# Designing a nanobody against actin-depolymerizing factor 5

The target is actin-depolymerizing factor 5 from Mesangiospermae: MAMAYKMATEGMNVKEECQRWFMEMKWKKVHRFVVYKIDERSRAVLVDKVGGPGEGYEELVAALPTDDCRYAVFDFDFVTVDNCQKSKIFFIAWSPTASRIRAKILYATSKQGLRRVLDGVHYEVQATDSSEMGYDVIRGRAQ

The starting nanobody, numbered sequentially along its chain: QVQLQESGGGLVQAGGSLRLSCAASGNILDLNSMGWYRQAPGKEREFVAAIDQIRVTLYADSVKGRFTISRDNAKNTVYLQMNSLKPEDTAVYYCASDHMRYWGQGTQVTVSS

Modelled complex:
Amino acid sequence: MAMAYKMATEGMNVKEECQRWFMEMKWKKVHRFVVYKIDERSRAVLVDKVGGPGEGYEELVAALPTDDCRYAVFDFDFVTVDNCQKSKIFFIAWSPTASRIRAKILYATSKQGLRRVLDGVHYEVQATDSSEMGYDVIRGRAQ
Amino acid sequence: QVQLQESGGGLVQAGGSLRLSCAASGNILDLNSMGWYRQAPGKEREFVAAIDQIRVTLYADSVKGRFTISRDNAKNTVYLQMNSLKPEDTAVYYCASDHMRYWGQGTQVTVSS
Repeated sequence: MAMAYKMATEGMNVKEECQRWFMEMKWKKVHRFVVYKIDERSRAVLVDKVGGPGEGYEELVAALPTDDCRYAVFDFDFVTVDNCQKSKIFFIAWSPTASRIRAKILYATSKQGLRRVLDGVHYEVQATDSSEMGYDVIRGRAQ
Repeated sequence: QVQLQESGGGLVQAGGSLRLSCAASGNILDLNSMGWYRQAPGKEREFVAAIDQIRVTLYADSVKGRFTISRDNAKNTVYLQMNSLKPEDTAVYYCASDHMRYWGQGTQVTVSS
């Protein structure tokens, strides 16, 4: 009981690669998204996929499983009507209805640990399907 | 509005060292990470180094092991220590905020052989 309780209240380890690829996305501007997952055995948040050159919103959506949770960051990069370059970083908590209850709880309770090391997220989106992270939702928040 | 001001550029012989500074002022709550780009004549601007609020660092391969980025949060200043300088490092060095929203005016670094 005491050992099990201690393990349940310990935070997830966030692998160094999670911050590194986030910084790569923000500064090198080659990769527009990073997908994260939790490895329950190692109790770690790690990188599941980094968007390749030229990959964008559609490839991010395709990388999110319909029956499991993920986190993701997406760099929505646009030019305003007055020609100012803008970039908004979206954090996506992906929790589809078909996910196991244990996964939904684990991802909900581990989110803050990842968010603490991802410096510069502008908006957070909770999504259970792709319509909740659709282009109109993202664009409306980016303004 | 954030203003970024570089200093510390100059002329140095190959093998020498320089330390660049970038001081941030204004509405600094908009800043999360800061970094450096450089642009040599006739070349595209290239990434050099960046550091975030929790001191995670990122370097271009061409400068790893020779350049060190650091920050002083009390002074809202980021530093680029450049050691073992090569003529190829000759460029205008620009301080930038993340997402390339704010830029400094640039400081010239010239490395003579």

All structures and binding effects here are computed, and it would take experiments to confirm them.

## Alanine 50 to tyrosine

Q: The binder's Ala50, in CDR2, rests against target Trp27. What happens on changing alanine 50 to tyrosine?

A: Predicted binding is far weaker, with no reliable placement of the binder. There is probably no room for a large ring beside Trp27. The starting sequence remains the baseline.

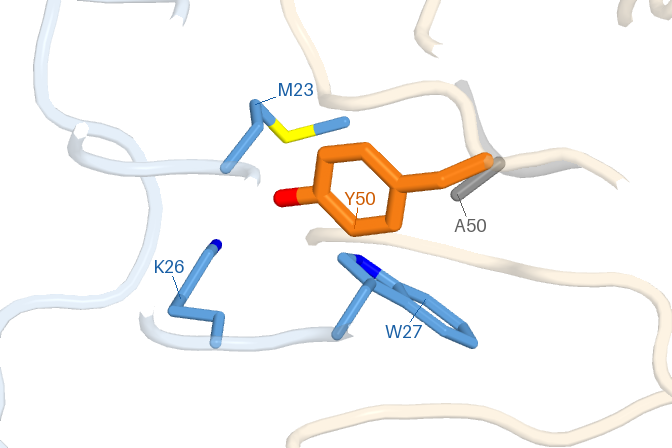
Alanine 50 to tyrosine, overlaid on the earlier pose, with the old side chain gray, the new one orange and target Met23, Lys26 and Trp27 blue. In every panel, a dashed line is a polar contact in that particular model; a bond that most other predictions lack is treated as absent in the text.

## Glycine 35 to arginine, isoleucine 51 to threonine, methionine 100 to leucine

Q: Binder Gly35 (CDR1) and Ile51 (CDR2) graze target Trp27 and Met23 respectively, while binder Met100 (CDR3) meets target Lys29. How do these substitutions fare together?

A: Predicted affinity decreases sharply, and the baseline stays. No convincing complex emerges. Arginine may crowd Trp27, but the three effects cannot be separated here.

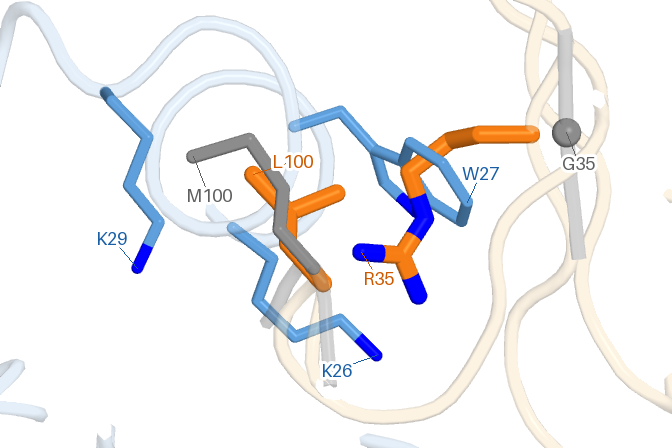
Glycine 35 to arginine and methionine 100 to leucine, overlaid on the earlier pose near target Lys26, Trp27 and Lys29.

## Glutamine 53 to arginine, isoleucine 54 to leucine, histidine 99 to asparagine

Q: In the binder's CDR2, Gln53 makes a backbone hydrogen bond to target Asp119, and Ile54 touches target Val117. In CDR3, His99 lies against target Ser87, Ile89 and His122. What does replacing all three do?

A: The design is predicted to bind far better and becomes the baseline. Arg53 keeps the backbone bond and adds packing against Asp119, Leu54 still meets Val117, and Asn99 only skims Ser87 and His122. A positive charge beside Asp119 plausibly helps, though no substitution can take sole credit.

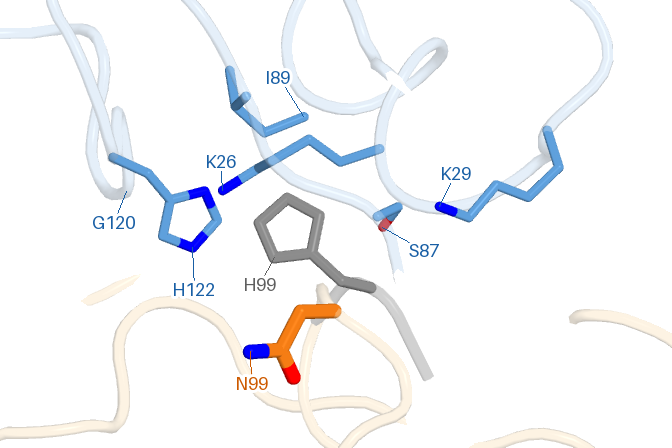
Histidine 99 to asparagine, with target residues including Ser87, Ile89 and His122.

## Alanine 50 to arginine, isoleucine 51 to valine, aspartate 98 to alanine

Q: Binder Ala50 and Asp98 (CDR3) both touch target Trp27, and Asp98 forms a salt bridge with target Lys26. Binder Ile51 just reaches target Met23. What follows from changing them together?

A: The predicted effect is strongly negative, leaving no dependable pose, so the baseline holds. Crowding by Arg50 would fit the earlier tyrosine result, and removing the aspartate may also matter.

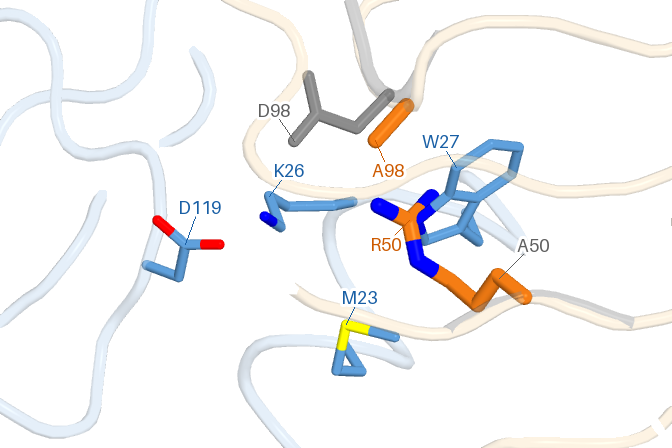
Aspartate 98 to alanine and alanine 50 to arginine, overlaid on the earlier pose near target Met23, Lys26, Trp27 and Asp119.

## Serine 33 to aspartate

Q: Binder Ser33, in CDR1, touches target Met23 and hydrogen-bonds to target Lys26 and Trp27. How does a negative charge fare here?

A: It is predicted to be very damaging and is dropped. Asp33 does form a salt bridge with Lys26, but binder Arg53 loses its backbone bond to target Asp119, and binder Asp52 no longer packs there. The new charge may unsettle its acidic neighbours, costing more than the bridge provides.

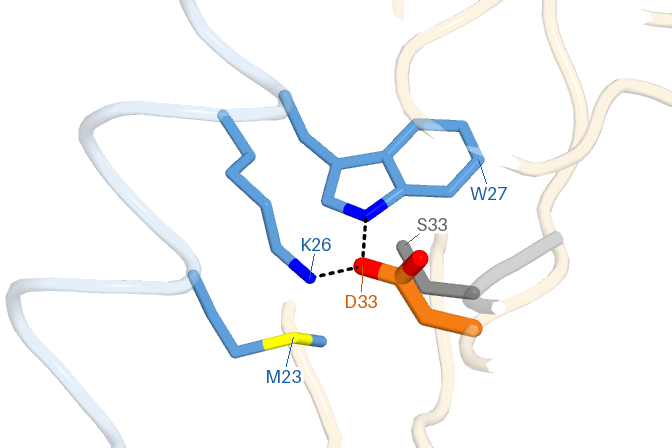
Serine 33 to aspartate beside target Met23, Lys26 and Trp27.

## Asparagine 32 to serine

Q: Binder Asn32, in CDR1, sits against Gly120 in a target loop. What does a shorter polar side chain do?

A: Predicted affinity is about the same, and the baseline keeps Asn32. Ser32 touches target Asp119 instead, apparently an even trade.

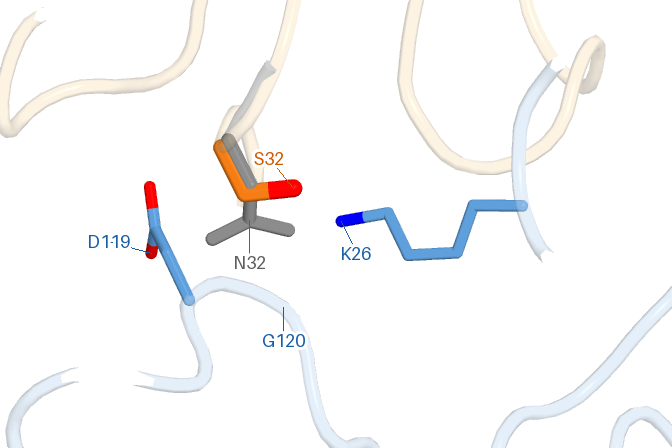
Asparagine 32 to serine near target Lys26, Asp119 and Gly120.

## Glycine 35 to alanine, alanine 50 to threonine, aspartate 52 to serine

Q: Binder Gly35 and Ala50 border target Trp27. Binder Asp52, in CDR2, touches target Met23 and the similarly charged Asp119. What comes of enlarging the first two and neutralizing the third?

A: The design is predicted to bind much worse and is set aside. Ala35 and Thr50 both contact Trp27, and Ser52 keeps only Met23. Binder Ser33 loses its hydrogen bond to Trp27 and gains one to Asp119. Even modest bulk may disturb the fit around the tryptophan, though losing Asp52 could also contribute.

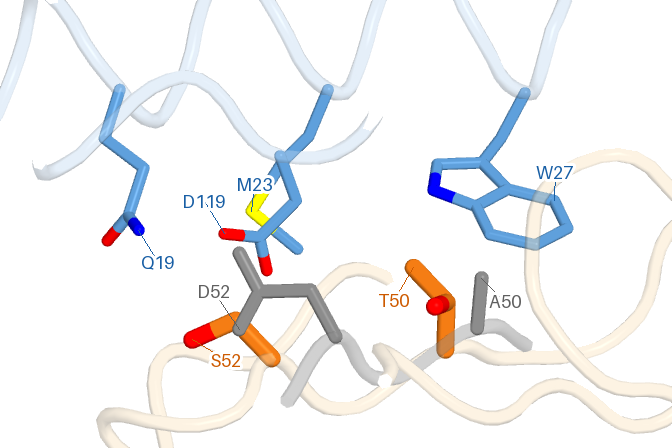
Aspartate 52 to serine and alanine 50 to threonine, with target Gln19, Met23, Trp27 and Asp119.

## Valine 56 to phenylalanine, arginine 101 to asparagine

Q: Binder Val56 (CDR2) touches target Gln19, while binder Arg101 (CDR3) lies near target Lys86 and Lys88. What is the effect of this pair of substitutions?

A: Predicted binding is stronger, and both enter the baseline. Phe56 spreads across Glu16, Gln19 and Arg20 on a target helix, and binder Asp52 gains a hydrogen bond to Gln19. Asn101 brushes target Gln85, Lys86 and Ser87. Broader packing, relief of charge repulsion or both could explain the gain.

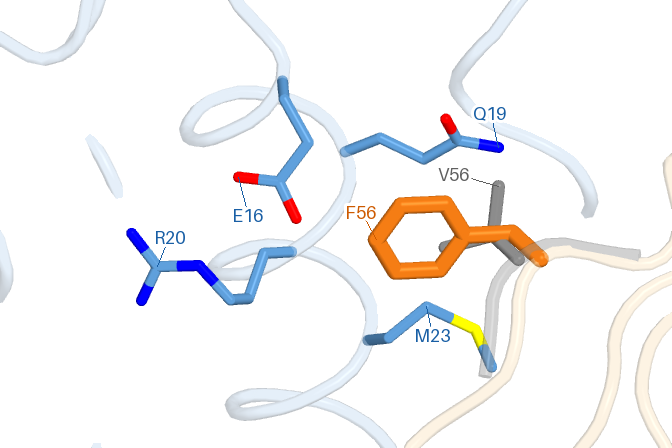
Valine 56 to phenylalanine beside target Glu16, Gln19, Arg20 and Met23.

## Asparagine 32 to histidine

Q: Binder Asn32 now contacts both Asp119 and Gly120 of the target. Does a histidine ring make a difference?

A: Predicted binding is essentially unchanged, so the baseline stands. His32 keeps both contacts and hydrogen-bonds to Asp119, while binder Asp52 loses its contact there. As with serine, the position seems accommodating.

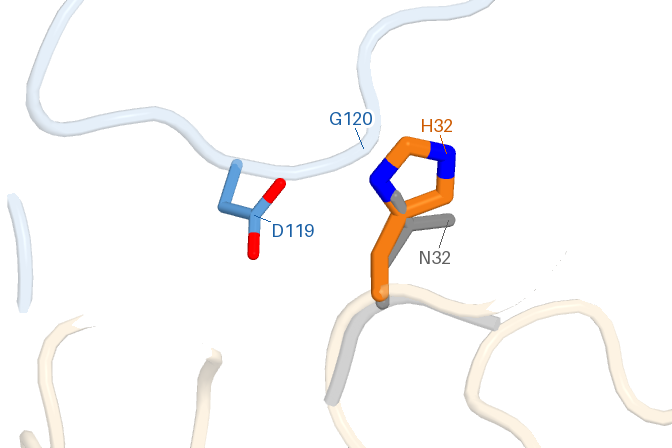
Asparagine 32 to histidine beside target Asp119 and Gly120.

## Glycine 35 to serine, aspartate 98 to glutamate

Q: Binder Gly35 lightly touches target Trp27, while binder Asp98 lies against it and pairs with target Lys26. What if both binder residues grow a little?

A: Predicted affinity decreases greatly, and neither substitution is kept. Ser35 presses against Trp27, while Glu98 loses the salt bridge and scarcely reaches target Trp27 and His122. Since charge is preserved, poor geometry at one or both positions is the likely cause.

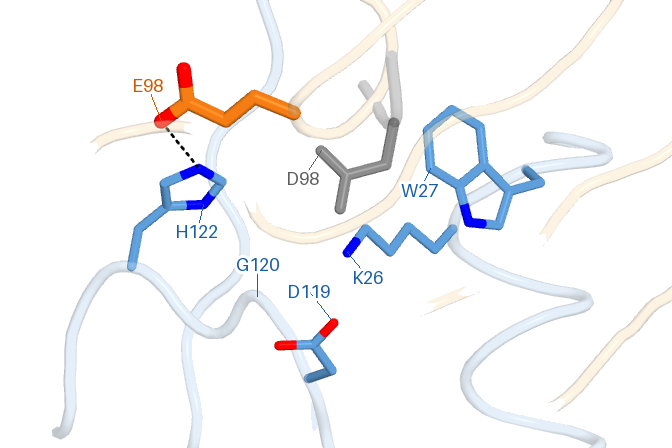
Aspartate 98 to glutamate, with target residues including Lys26, Trp27 and His122.

## Asparagine 99 to serine, asparagine 101 to serine

Q: In this baseline, binder Asn99 touches target Ser87 and Ile89 and hydrogen-bonds to target His122. Binder Asn101 skims target Gln85, Lys86 and Ser87. How do two serines compare?

A: They are predicted to be tolerated, with no clear gain, and the asparagines stay. Both serines make only faint contacts, suggesting that the lost interactions contribute little.

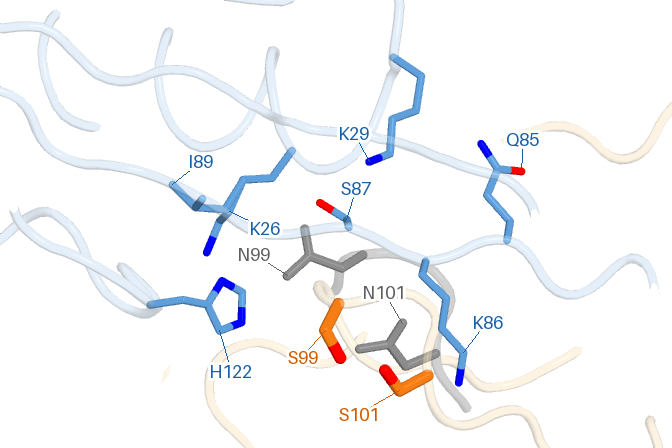
Asparagine 99 to serine and asparagine 101 to serine, with target residues including Lys86, Ser87, Ile89 and His122.

## Methionine 100 to leucine

Q: Binder Met100 now leans on target Trp27. What does changing methionine 100 to leucine do on its own?

A: The substitution is predicted to be advantageous and joins the baseline. Leu100 contacts both Trp27 and Lys29 of the target, where its branched, less flexible side chain may fit more snugly. The earlier predicted loss in a design containing Leu100 therefore probably came from the accompanying substitutions.

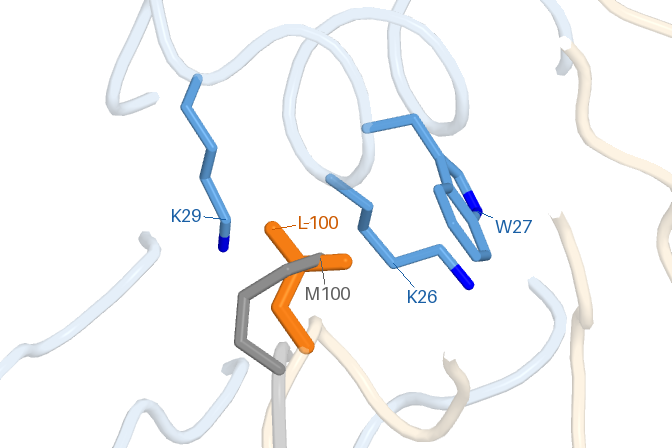
Methionine 100 to leucine near target Lys26, Trp27 and Lys29.

## Serine 33 to tyrosine, leucine 58 to phenylalanine, asparagine 101 to aspartate

Q: Binder Ser33 hydrogen-bonds to target Lys26 and Trp27, and binder Leu58 (CDR2) lies along target Met23, Glu24 and Lys28. Binder Asn101 now bonds to the backbone of target Ser87. What do two rings and an acid bring?

A: Predicted binding is much weaker, with no trustworthy arrangement of the complex, and the baseline is retained. Tyrosine may be too large for the serine's niche, but the other substitutions could share the responsibility.

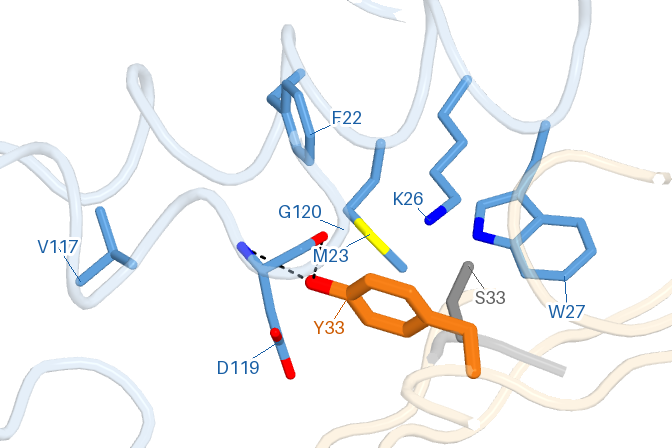
Serine 33 to tyrosine, with target residues including Met23, Lys26, Trp27 and Asp119.

## Isoleucine 51 to valine

Q: Binder Ile51 makes only glancing contact with target Met23. Does trimming one carbon matter?

A: The predicted effect is about neutral, and Ile51 remains. Val51 touches Met23 just as lightly. This suggests that Arg50, Ala98 or both drove the predicted loss when valine appeared with them.

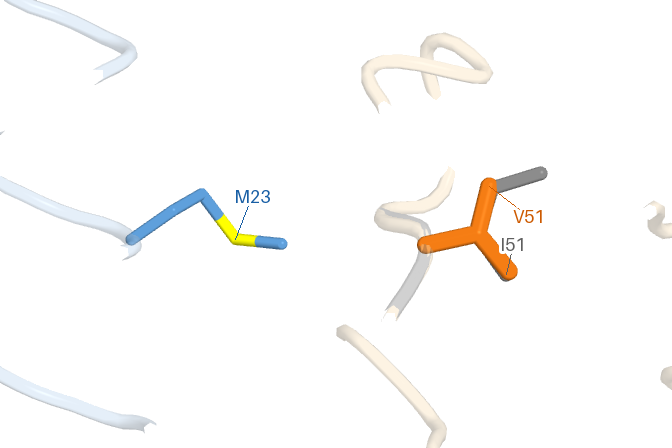
Isoleucine 51 to valine near target Met23.

## Alanine 50 to isoleucine, asparagine 99 to tryptophan, leucine 100 to lysine

Q: Binder Ala50 and Leu100 contact target Trp27, with Leu100 also reaching target Lys29. Binder Asn99 now hydrogen-bonds to target Lys29 and Asp75 and touches target Ile89. How does this combination fare?

A: The design is predicted to bind far worse and is discarded. Its pose is too uncertain to interpret. Ile50 may crowd Trp27, Trp99 may not fit, and Lys100 may repel nearby target lysines.

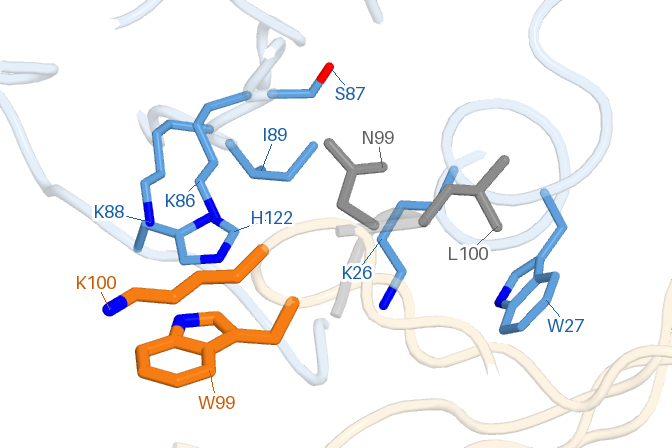
Asparagine 99 to tryptophan and leucine 100 to lysine, overlaid on the earlier pose near target residues including Lys26, Trp27 and Ile89.

## Serine 97 to threonine

Q: Binder Ser97, in CDR3, is just within reach of target Trp27. What does an extra methyl group do?

A: Predicted affinity decreases, so Ser97 stays. Thr97 still hardly meets Trp27, but contacts shift elsewhere. Binder Ala96 loses Trp27, and binder Asn32 loses target Asp119. Binder Asp98, which hydrogen-bonds to target His122 in this baseline, returns to target Lys26 and Trp27. These mixed changes do not clearly explain the result.

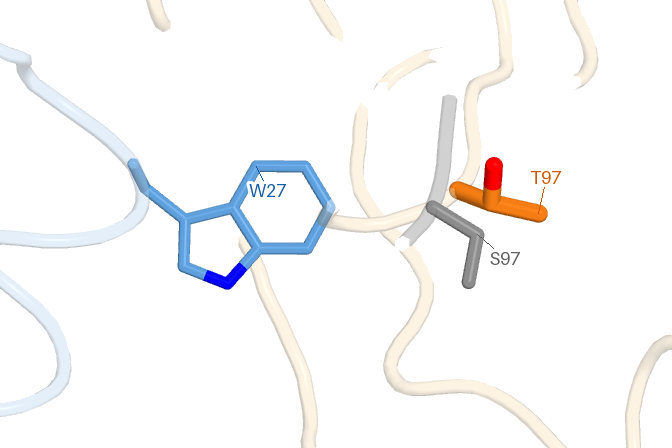
Serine 97 to threonine near target Trp27.

## The final design and what the target wants

The best design overall: QVQLQESGGGLVQAGGSLRLSCAASGNILDLNSMGWYRQAPGKEREFVAAIDRLRFTLYADSVKGRFTISRDNAKNTVYLQMNSLKPEDTAVYYCASDNLNYWGQGTQVTVSS

It carries glutamine 53 to arginine, isoleucine 54 to leucine, valine 56 to phenylalanine, histidine 99 to asparagine, methionine 100 to leucine and arginine 101 to asparagine. Its interface is modelled confidently, and predicted binding is far stronger than at the start.

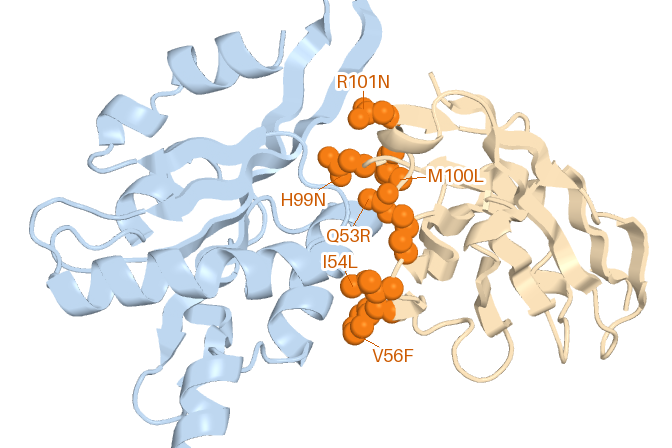
The final complex, with the target pale blue, the binder pale orange and the side chains that differ from the start as orange spheres.

The predictions favor a close fit around target Trp27. The binder surrounds it with the framework aromatics Tyr37 and Phe47, small Ala50 and Ala96, hydrogen-bonding Ser33 and hydrophobic Leu100, the only substitution predicted to help in isolation.

They also favor hydrophobic binder residues along the target's helices, with Leu54 at Val117, Phe56 across Glu16, Gln19 and Arg20, and Leu58 at Met23, Glu24 and Lys28. Binder Arg53 ends up in a salt bridge with target Asp119, and neutral Asn101 replaces a positive charge near target lysines. The substitutions at 53, 54, 56 and 101 arrive in groups, so their individual worth is uncertain. Binder positions 32, 51, 99 and 101 tolerate the modest swaps tested, including serine at all but 51.

The predictions argue against aspartate at binder position 33, tyrosine at 50 and threonine at 97. Every design that enlarges Gly35 or Ala50, or replaces Ser33 or Asp98, is predicted to bind far worse, although most carry other substitutions too. The favored binder keeps these small residues around Trp27 and avoids adding bulk or charge among them.